# Mutating a minibinder against a clostridial eL8/eL30/eS12/Gadd45 domain

The surface this binder covers comprises one face of a helix, the loop and strand that follow it, and part of the C-terminal helix. It belongs to a ribosomal protein eL8/eL30/eS12/Gadd45 domain-containing protein from Clostridia. All structures and changes in binding described here are computed, not measured.

Target sequence: MNNKDKVLSMLGFAQKAGKLVSGESAVKAVYKKGQIYLLILADDFGENRKKFWSHIAAEDNIPVIVVSSKKELGVAVGLSPRALLGITDKQMAIAIEKYMQ

Starting binder, 77 residues: DLLKNGLARGLVLEQKKNGELIRIQIVKTSKGTYQLFIFKSKKGKKTSEMFEIDEKIVKEIIDYAEKNPDIKLRVFQ

Predicted complex (target, then binder):
Amino acid sequence: MNNKDKVLSMLGFAQKAGKLVSGESAVKAVYKKGQIYLLILADDFGENRKKFWSHIAAEDNIPVIVVSSKKELGVAVGLSPRALLGITDKQMAIAIEKYMQ
Amino acid sequence: DLLKNGLARGLVLEQKKNGELIRIQIVKTSKGTYQLFIFKSKKGKKTSEMFEIDEKIVKEIIDYAEKNPDIKLRVFQ
């Protein structure tokens, strides 16, 4: 078992179910609507970008986790490399977080 | 271990004293470590730092925060 692999598989499911947005522009738009329940940062996202998103998420009590790499996140959701994902369904967010134990 | 068992969805420590705000956010990684973000703001001047830490240090930070009434500990549910 690899917790990273379980999280990546769940991200693929969330994408197919329409419960995930990816990329900074899309995440910003959905975040402003109050529809983000979990932010996922790639480990190789720029340090200043991680600080930025972590700071605003902390202000709004939105959970953040760091998962894998931009390349692996992109593959998981069937896209080019992705540094930032937002989960738009609360139950899906909770399910993903459980694999981070 | 509250964070390990998924009872807390996030952990933020805040202290506001003498015109300075210090906010610490602790984030789980898929490697079994944590990333710690420190944000400081004083008189409009803002700084930030990031560190990778392990669970032992997280527990020490929580213990310190719980013993210090000037620190507000928020646990996301």
């Amino acid at each position: 078992m690899n917790n990273k692999d379980k999280v990546l598989s769940m991200l693929g499911f969330a994408q197919k179910a329409g419960k995930l947005v990816s990329g900074e522009s899309a995440v910003k738009a959905v975040y402003k609507k109050g529809q983000i329940y979990l932010l996922i940062l790639a480990d190789d996202f720029g340090e200043n970008r991680k600080k930025f998103w972590s700071h605003i998420a902390a202000e709004d009590n939105i959970p953040v986790i760091v998962v894998s790499s931009k390349k692996e996140l992109g593959v998981a959701v069937g896209l080019s490399p992705r540094a930032l994902l937002g989960i738009t369904d609360k139950q899906m967010a909770i399910a993903i977080e459980k694999y981070m134990q | 271990d509250l964070l390990k068992n998924g009872l807390a969805r996030g952990l933020v420590l805040e202290q506001k004293k003498n015109g300075e705000l210090i906010r610490i956010q602790i984030v789980k990684t898929s490697k079994g470590t944590y990333q710690l973000f420190i944000f400081k703001s004083k008189k409009g001047k803002k700084t930030s730092e990031m560190f990778e830490i392990d669970e032992k240090i997280v527990k020490e930070i929580i213990d310190y925060a719980e013993k210090n009434p000037d620190i507000k500990l928020r646990v996301f549910q």

The binder lays its sheet over the target's helix at Glu47 to Glu59, and its second strand pairs with the target's backbone at Val66. Each round mutates the incumbent, the best binder so far, and is judged against it.

Round 1. With Lys28Arg and Phe37Tyr, the predicted interface is far worse than the incumbent's. No reliable pose emerges. Binder Lys28 makes a backbone hydrogen bond to target Val66, which arginine could in principle keep. Binder Phe37 rests on target Lys50, Lys51 and Ser54, where an added hydroxyl may fit poorly, though either mutation could be responsible.

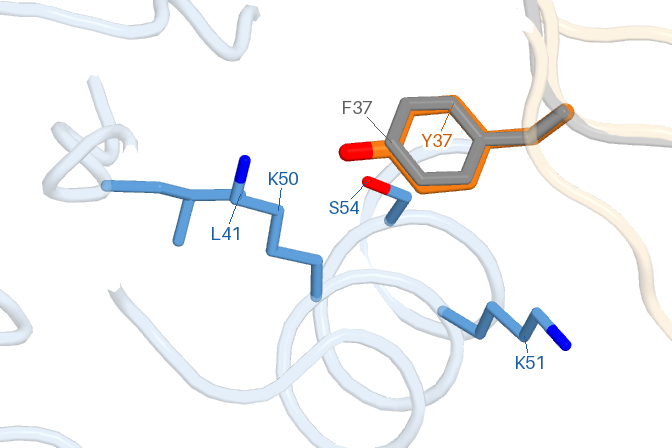
Phe37Tyr overlaid on the incumbent's pose near target Lys50, Lys51 and Ser54, with the old side chain gray, the new one orange and target residues blue. Here and below, any dashes link polar atoms that lie close in one sampled model; some don't hold up in repeat predictions, and the text doesn't count them.

Round 2. For Arg9Phe, Gln35Trp and Phe76Tyr, the prediction is much worse. The model cannot place this variant with confidence. The mutations remove Arg9's salt bridge to target Glu97 and the Gln35 amide that hydrogen-bonds to target Asp43 and Lys50. They also enlarge the ring lying on the target's Asn61 to Pro63 loop.

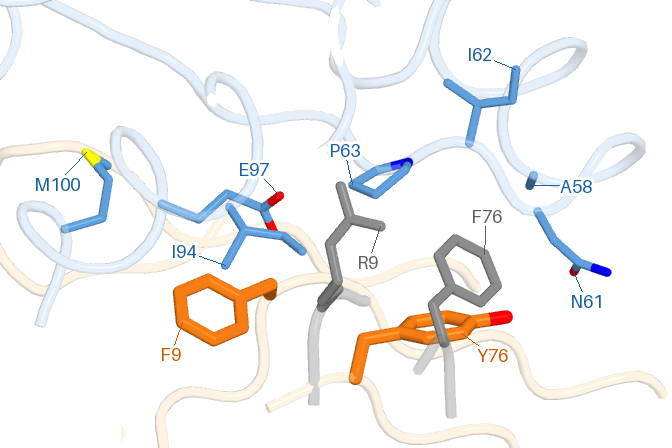
Arg9Phe and Phe76Tyr overlaid on the incumbent's pose, near target Asn61, Ile62, Pro63 and Glu97.

Round 3. Given Ala8Ser, Leu13Ile and Phe76Pro, predicted binding rises sharply. Ser8 reaches target Met100 and Gln101, where alanine had no lasting contact, while position 13 stays off the interface. Pro76 covers the same target loop as phenylalanine. Binder Gln77 and Arg9 gain backbone hydrogen bonds to target Asn61 and Val64, respectively, and binder Gln25 gains a hydrogen bond to target Ser54. Proline's rigidity may help set the binder's tail in place, but its share is not isolated. All three mutations carry forward.

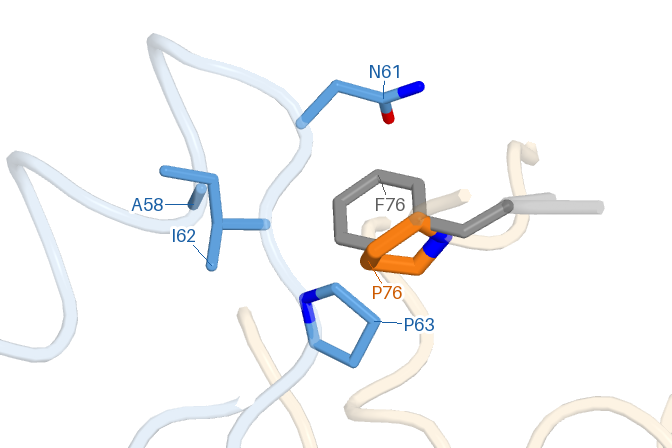
Phe76Pro beside target Ala58, Asn61, Ile62 and Pro63.

Round 4. In the presence of Asn5Lys, Glu66Arg and Pro76Phe, modelled binding appears diminished. Position 5 loses a faint touch on target Gln101, and binder position 66 remains out of contact. Phe76 adds target Ala58 to its partners, but binder Ser8 leaves target Met100 and binder Arg9 loses its backbone bond to target Val64. Broader contact at one spot may come at a cost elsewhere.

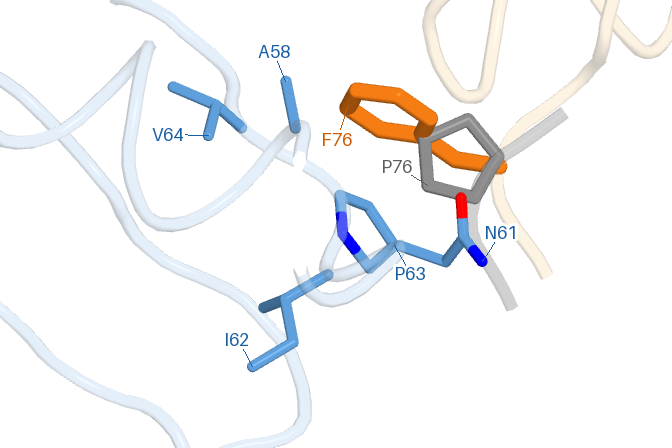
Pro76Phe beside target Ala58 and Asn61 to Val64.

Round 5. With Met50Ala and Ile71Val, the predicted interface is better than the incumbent's. Ala50 keeps methionine's contacts with target Glu47 and Lys51 but no longer reaches target Lys50, and position 71 lies away from the interface. Binder Asn5 settles against target Gln101 and binder Arg23 hydrogen-bonds to target His55, while Arg9's backbone bond is lost. These mixed shifts do not clearly explain the gain. Both mutations are kept.

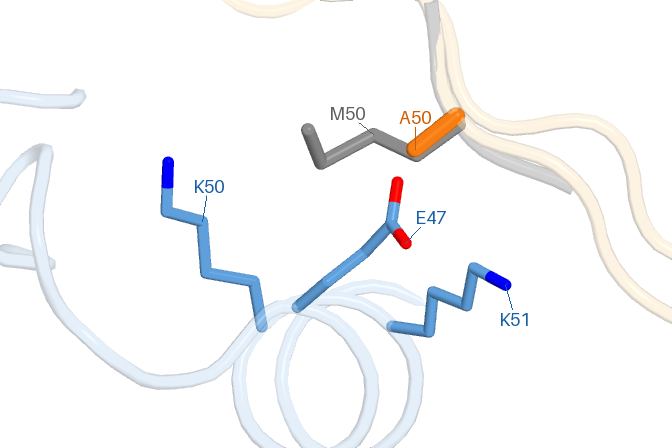
Met50Ala beside target Glu47, Lys50 and Lys51.

Round 6. The forecast for Ser8Ala, Gln25Leu and Pro76Phe is far worse. There is no dependable pose to inspect. Two of the mutations undo changes from round 3, at target Met100 and Gln101 and at the Asn61 loop. The third removes Gln25's hydrogen bond to the backbone of target Ser54.

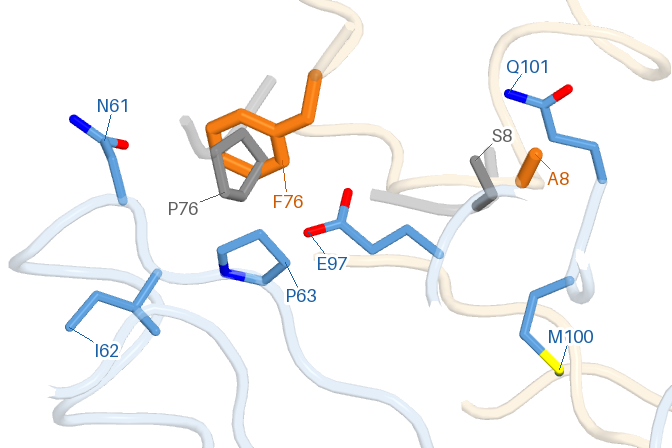
Ser8Ala and Pro76Phe with target Asn61 to Pro63, Met100 and Gln101.

Round 7. Given Arg23Asn, Gln25Met and Phe39Met, predicted binding drops steeply. The binder's placement becomes uncertain. All three positions face the target helix: Arg23 at His55 and Glu59, Gln25 at Ser54 and Ala58, and Phe39 at His55. Asparagine is short and neutral, so it cannot replace the salt bridge to Glu59, and methionine lacks Phe39's flat ring.

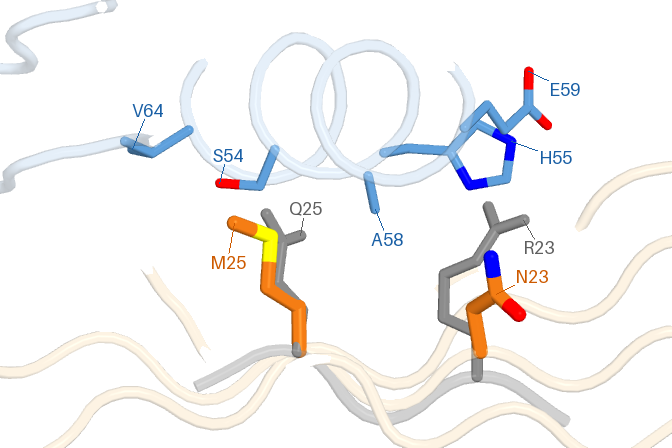
Gln25Met and Arg23Asn near target Ser54, His55, Ala58 and Glu59.

Round 8. With Ser8Asn, Gln35Ile and Glu66Lys present, modelled binding appears greatly diminished. Asn8 retains target Gln101 but loses Met100. Ile35 still lies against target Val66, yet has no polar group to bond with target Asp43 or Lys50, a plausible cost on this charged patch. Binder position 66 again touches nothing, while binder Arg23 and Gln25 lose hydrogen bonds to the target helix.

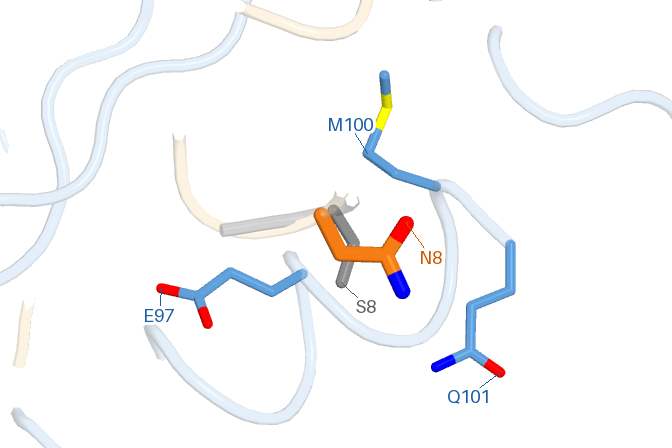
Ser8Asn beside target Glu97, Met100 and Gln101.

Round 9. Ser8Ile and Phe39Asp give a predicted interface far poorer than the incumbent's. No convincing complex forms in the model. A branched hydrophobe may crowd serine's place beside target Met100 and Gln101. Aspartate replaces the ring on target His55 with a charge that is costly to shield from water.

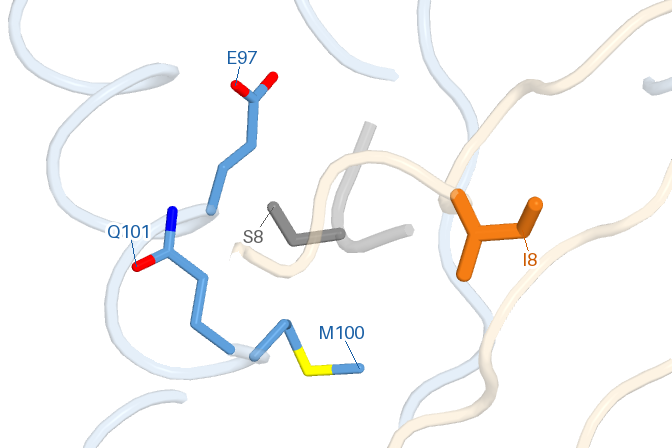
Ser8Ile overlaid on the incumbent's pose, near target Glu97, Met100 and Gln101.

Round 10. For Gln25Asn and Val27Glu, the computed verdict is much worse. The pose is unresolved. Asparagine shortens the side chain lying on target Ser54 and Ala58. Glutamate puts a charge where Val27 meets target Val64 and Ile65, a nonpolar stretch unlikely to accommodate it.

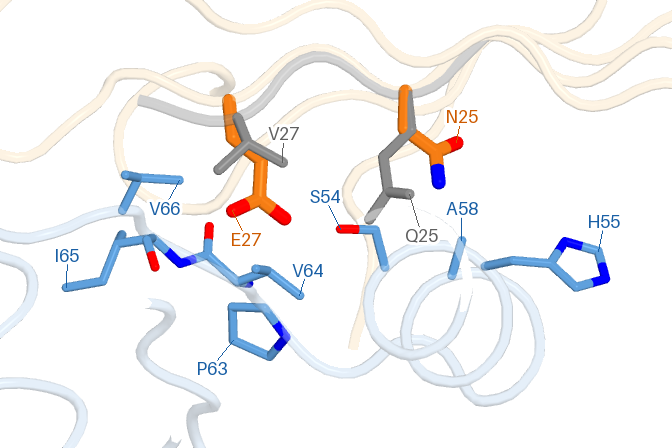
Gln25Asn and Val27Glu overlaid on the incumbent's pose, near target Ser54, Ala58, Val64 and Ile65.

Round 11. Given Arg23Lys, Lys31Thr and Gln77Arg, expected binding falls sharply. The variant has no trustworthy pose. Lysine keeps Arg23's charge but may not span target His55 and Glu59 as arginine does. Threonine forfeits Lys31's salt bridge to target Asp43. Gln77 bonds through its backbone to target Asn61 and Lys90, and arginine would bring a positive charge near that lysine.

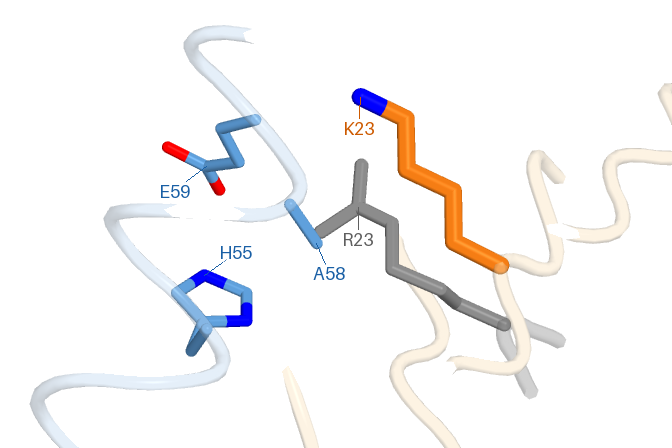
Arg23Lys near target His55, Ala58 and Glu59.

Round 12. In the presence of Val27Thr, Lys28Arg and Gln35Met, predicted binding appears much reduced. The model again settles on no firm placement. Threonine brings a hydroxyl to target Val64 and Ile65, and methionine cannot reproduce Gln35's hydrogen bonds. In the incumbent, Lys28 also lies against target Met100 and bonds to its backbone, a fit that arginine might disturb.

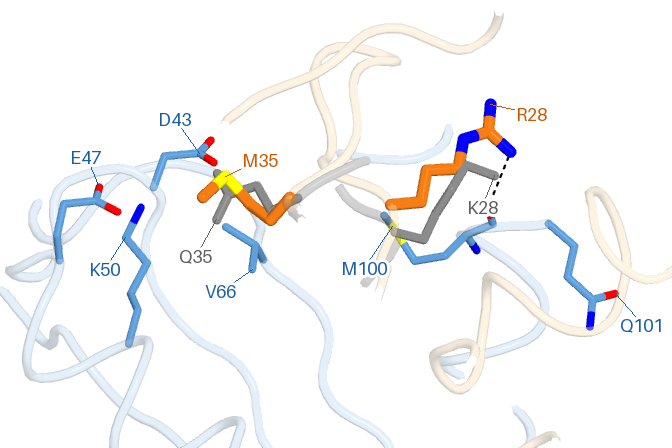
Lys28Arg and Gln35Met near target Asp43, Lys50, Val66 and Met100.

Round 13. With Gln25Leu and Pro76Ala, the interface is predicted to be far worse than the incumbent's. No reliable geometry is available. Leucine gives up the hydrogen bond to target Ser54, while alanine offers the target's Asn61 to Pro63 loop less surface and a more flexible backbone. This pairing cannot separate the two effects.

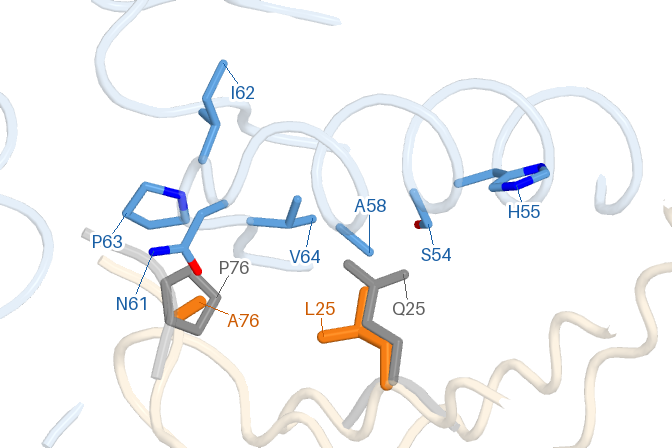
Gln25Leu and Pro76Ala near target Ser54, Ala58 and Asn61 to Pro63.

Round 14. The prediction for Phe39Asn and Pro76Leu is decidedly worse. The binding pose is left in doubt. The variant loses both the aromatic ring on target His55 and the proline against the Asn61 loop. As in rounds 7 and 9, replacing Phe39 accompanies a large loss, though never as the only mutation.

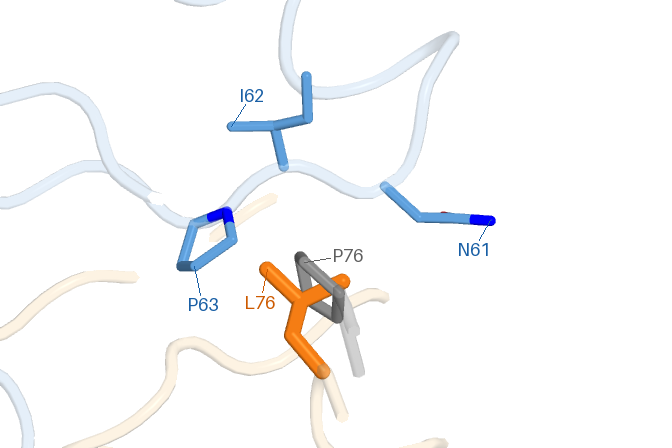
Pro76Leu near target Asn61, Ile62 and Pro63.

Round 15. Given Gln25Leu and Ala50Arg, predicted binding rises. Leu25 keeps contact with target Ser54 and Ala58 without glutamine's hydrogen bond, so leucine here is unlikely to be the sole cause of the losses in rounds 6 and 13. Arg50 turns simple contact with target Glu47 into a salt bridge. That may outweigh its closeness to the like-charged target Lys50, which loses its hydrogen bond to binder Gln35. Both mutations enter the incumbent.

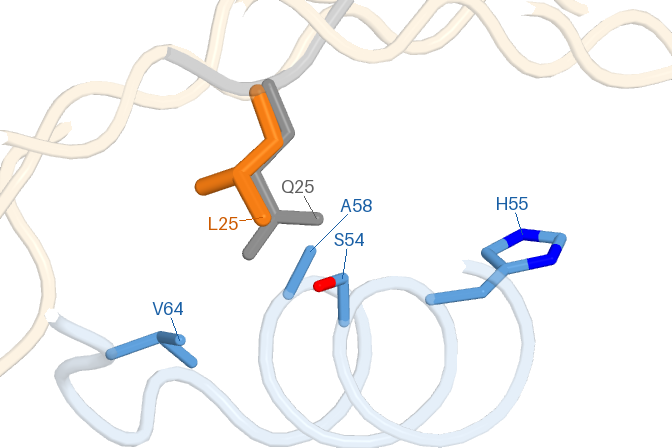
Gln25Leu beside target Ser54, His55, Ala58 and Val64.

Round 16. With Arg50Ala and Pro76Leu in place, modelled binding appears weaker. Ala50 only grazes target Glu47 and Lys51, and the salt bridge is gone. Leu76 keeps the loop contacts and adds target Ala57. Binder Arg9 regains its backbone bond to target Val64, but binder Asn5 and Ser8 both leave target Gln101. The new contacts apparently do not compensate.

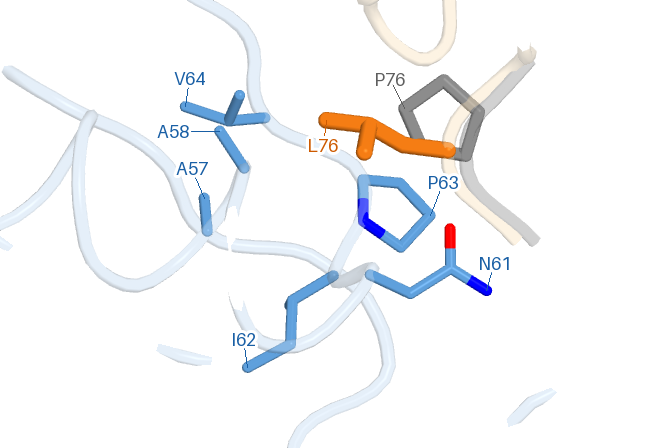
Pro76Leu beside target Ala57, Ala58 and Asn61 to Val64.

Round 17. Thr29Asp and Arg50Lys yield a predicted interface well below the incumbent's. No pose is credible. Aspartate puts a charge where Thr29 rests on target Val66, and it suits a strand less well than threonine does. Lysine could still pair with target Glu47, so position 29 is the likelier culprit, though that is an inference.

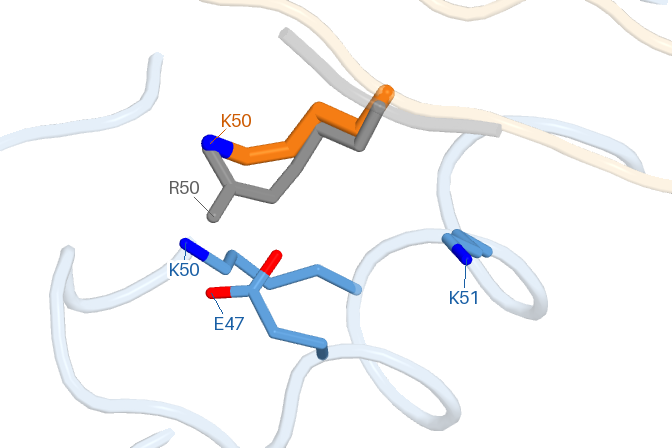
Arg50Lys near target Glu47, Lys50 and Lys51.

Round 18. For Arg9Leu and Arg74Glu, the computed result is far worse. The complex cannot be modelled with confidence. Leucine removes an awkward approach to target Lys90, but also the salt bridge to target Glu97. Arg74 hydrogen-bonds to target Asn61 and to the backbone of Ala58 at the end of the helix, where a negative glutamate would be a poor substitute.

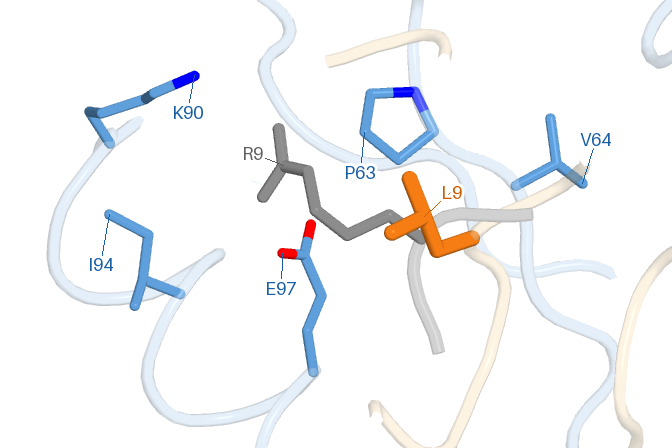
Arg9Leu overlaid on the incumbent's pose, near target Pro63, Lys90, Ile94 and Glu97.

Round 19. Given Arg50Ile and Pro76Phe, predicted binding drops a long way. Ile50 touches target Glu47, Lys50 and Lys51 but forms no salt bridge, although binder Gln35 recovers its bond to target Lys50. Phe76 again reaches target Ala58. As in round 4, binder Asn5 and Ser8 lose their respective contacts with target Gln101 and Met100.

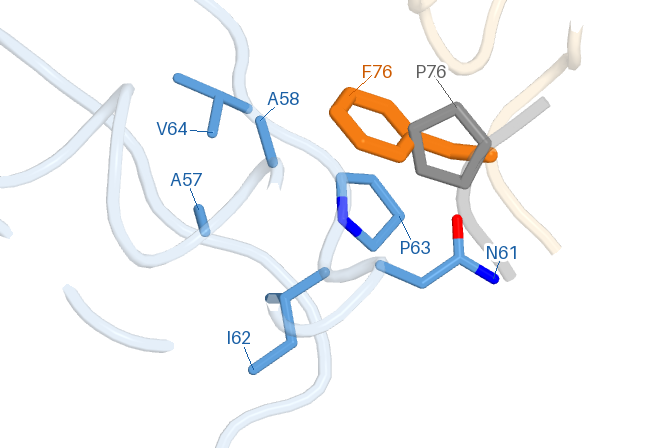
Pro76Phe beside target Ala57, Ala58 and Asn61 to Val64.

The best design overall comes from round 15. It carries Ala8Ser, Leu13Ile, Gln25Leu, Met50Arg, Ile71Val and Phe76Pro, has a confidently modelled interface, and is predicted to bind far better than the starting binder.

Final sequence: DLLKNGLSRGLVIEQKKNGELIRILIVKTSKGTYQLFIFKSKKGKKTSERFEIDEKIVKEIIDYAEKNPDVKLRVPQ

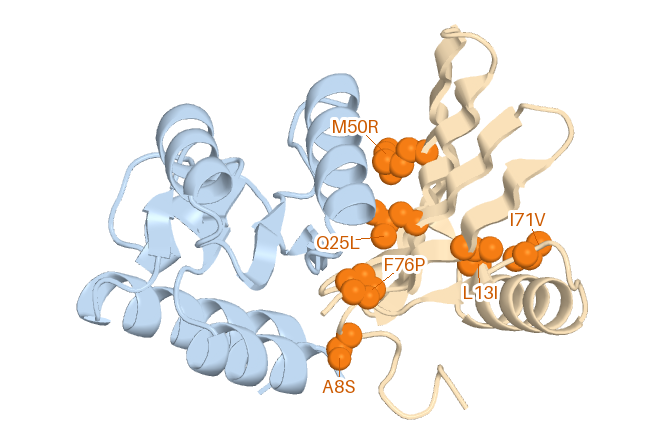
The whole final complex, with the target pale blue, the binder pale orange and the side chains that differ from the start as orange spheres.

Every round changes several positions, so the preferences of this target are inferred. The predictions favor a binder strand that pairs with target Val66 through the backbones of positions 28 and 30, with uncharged Val27 and Thr29 against target Val64 and Val66. Over the target helix, they favor aromatic Phe37 and Phe39 on Lys50, Lys51, Ser54 and His55, with Leu25 accepted beside Ala58.

Around that core, the predictions favor positive side chains facing the target's acids: Arg9 at Glu97, Arg23 at Glu59, Lys31 at Asp43 and Arg50 at Glu47. They also favor hydrogen-bond donors, with Gln35 at target Asp43 and Arg74 at target Ala58 and Asn61. A small, polar Ser8 suits target Met100 and Gln101, and Pro76 suits the target's Asn61 to Pro63 loop.

The changes to avoid, on these predictions, are acids at binder positions 27, 29, 39 and 74, hydrophobes in place of Arg9 or Gln35, and loss of the Phe39 ring. Every variant that replaces Pro76 is also predicted to bind less well, even when the new side chain touches more of the target.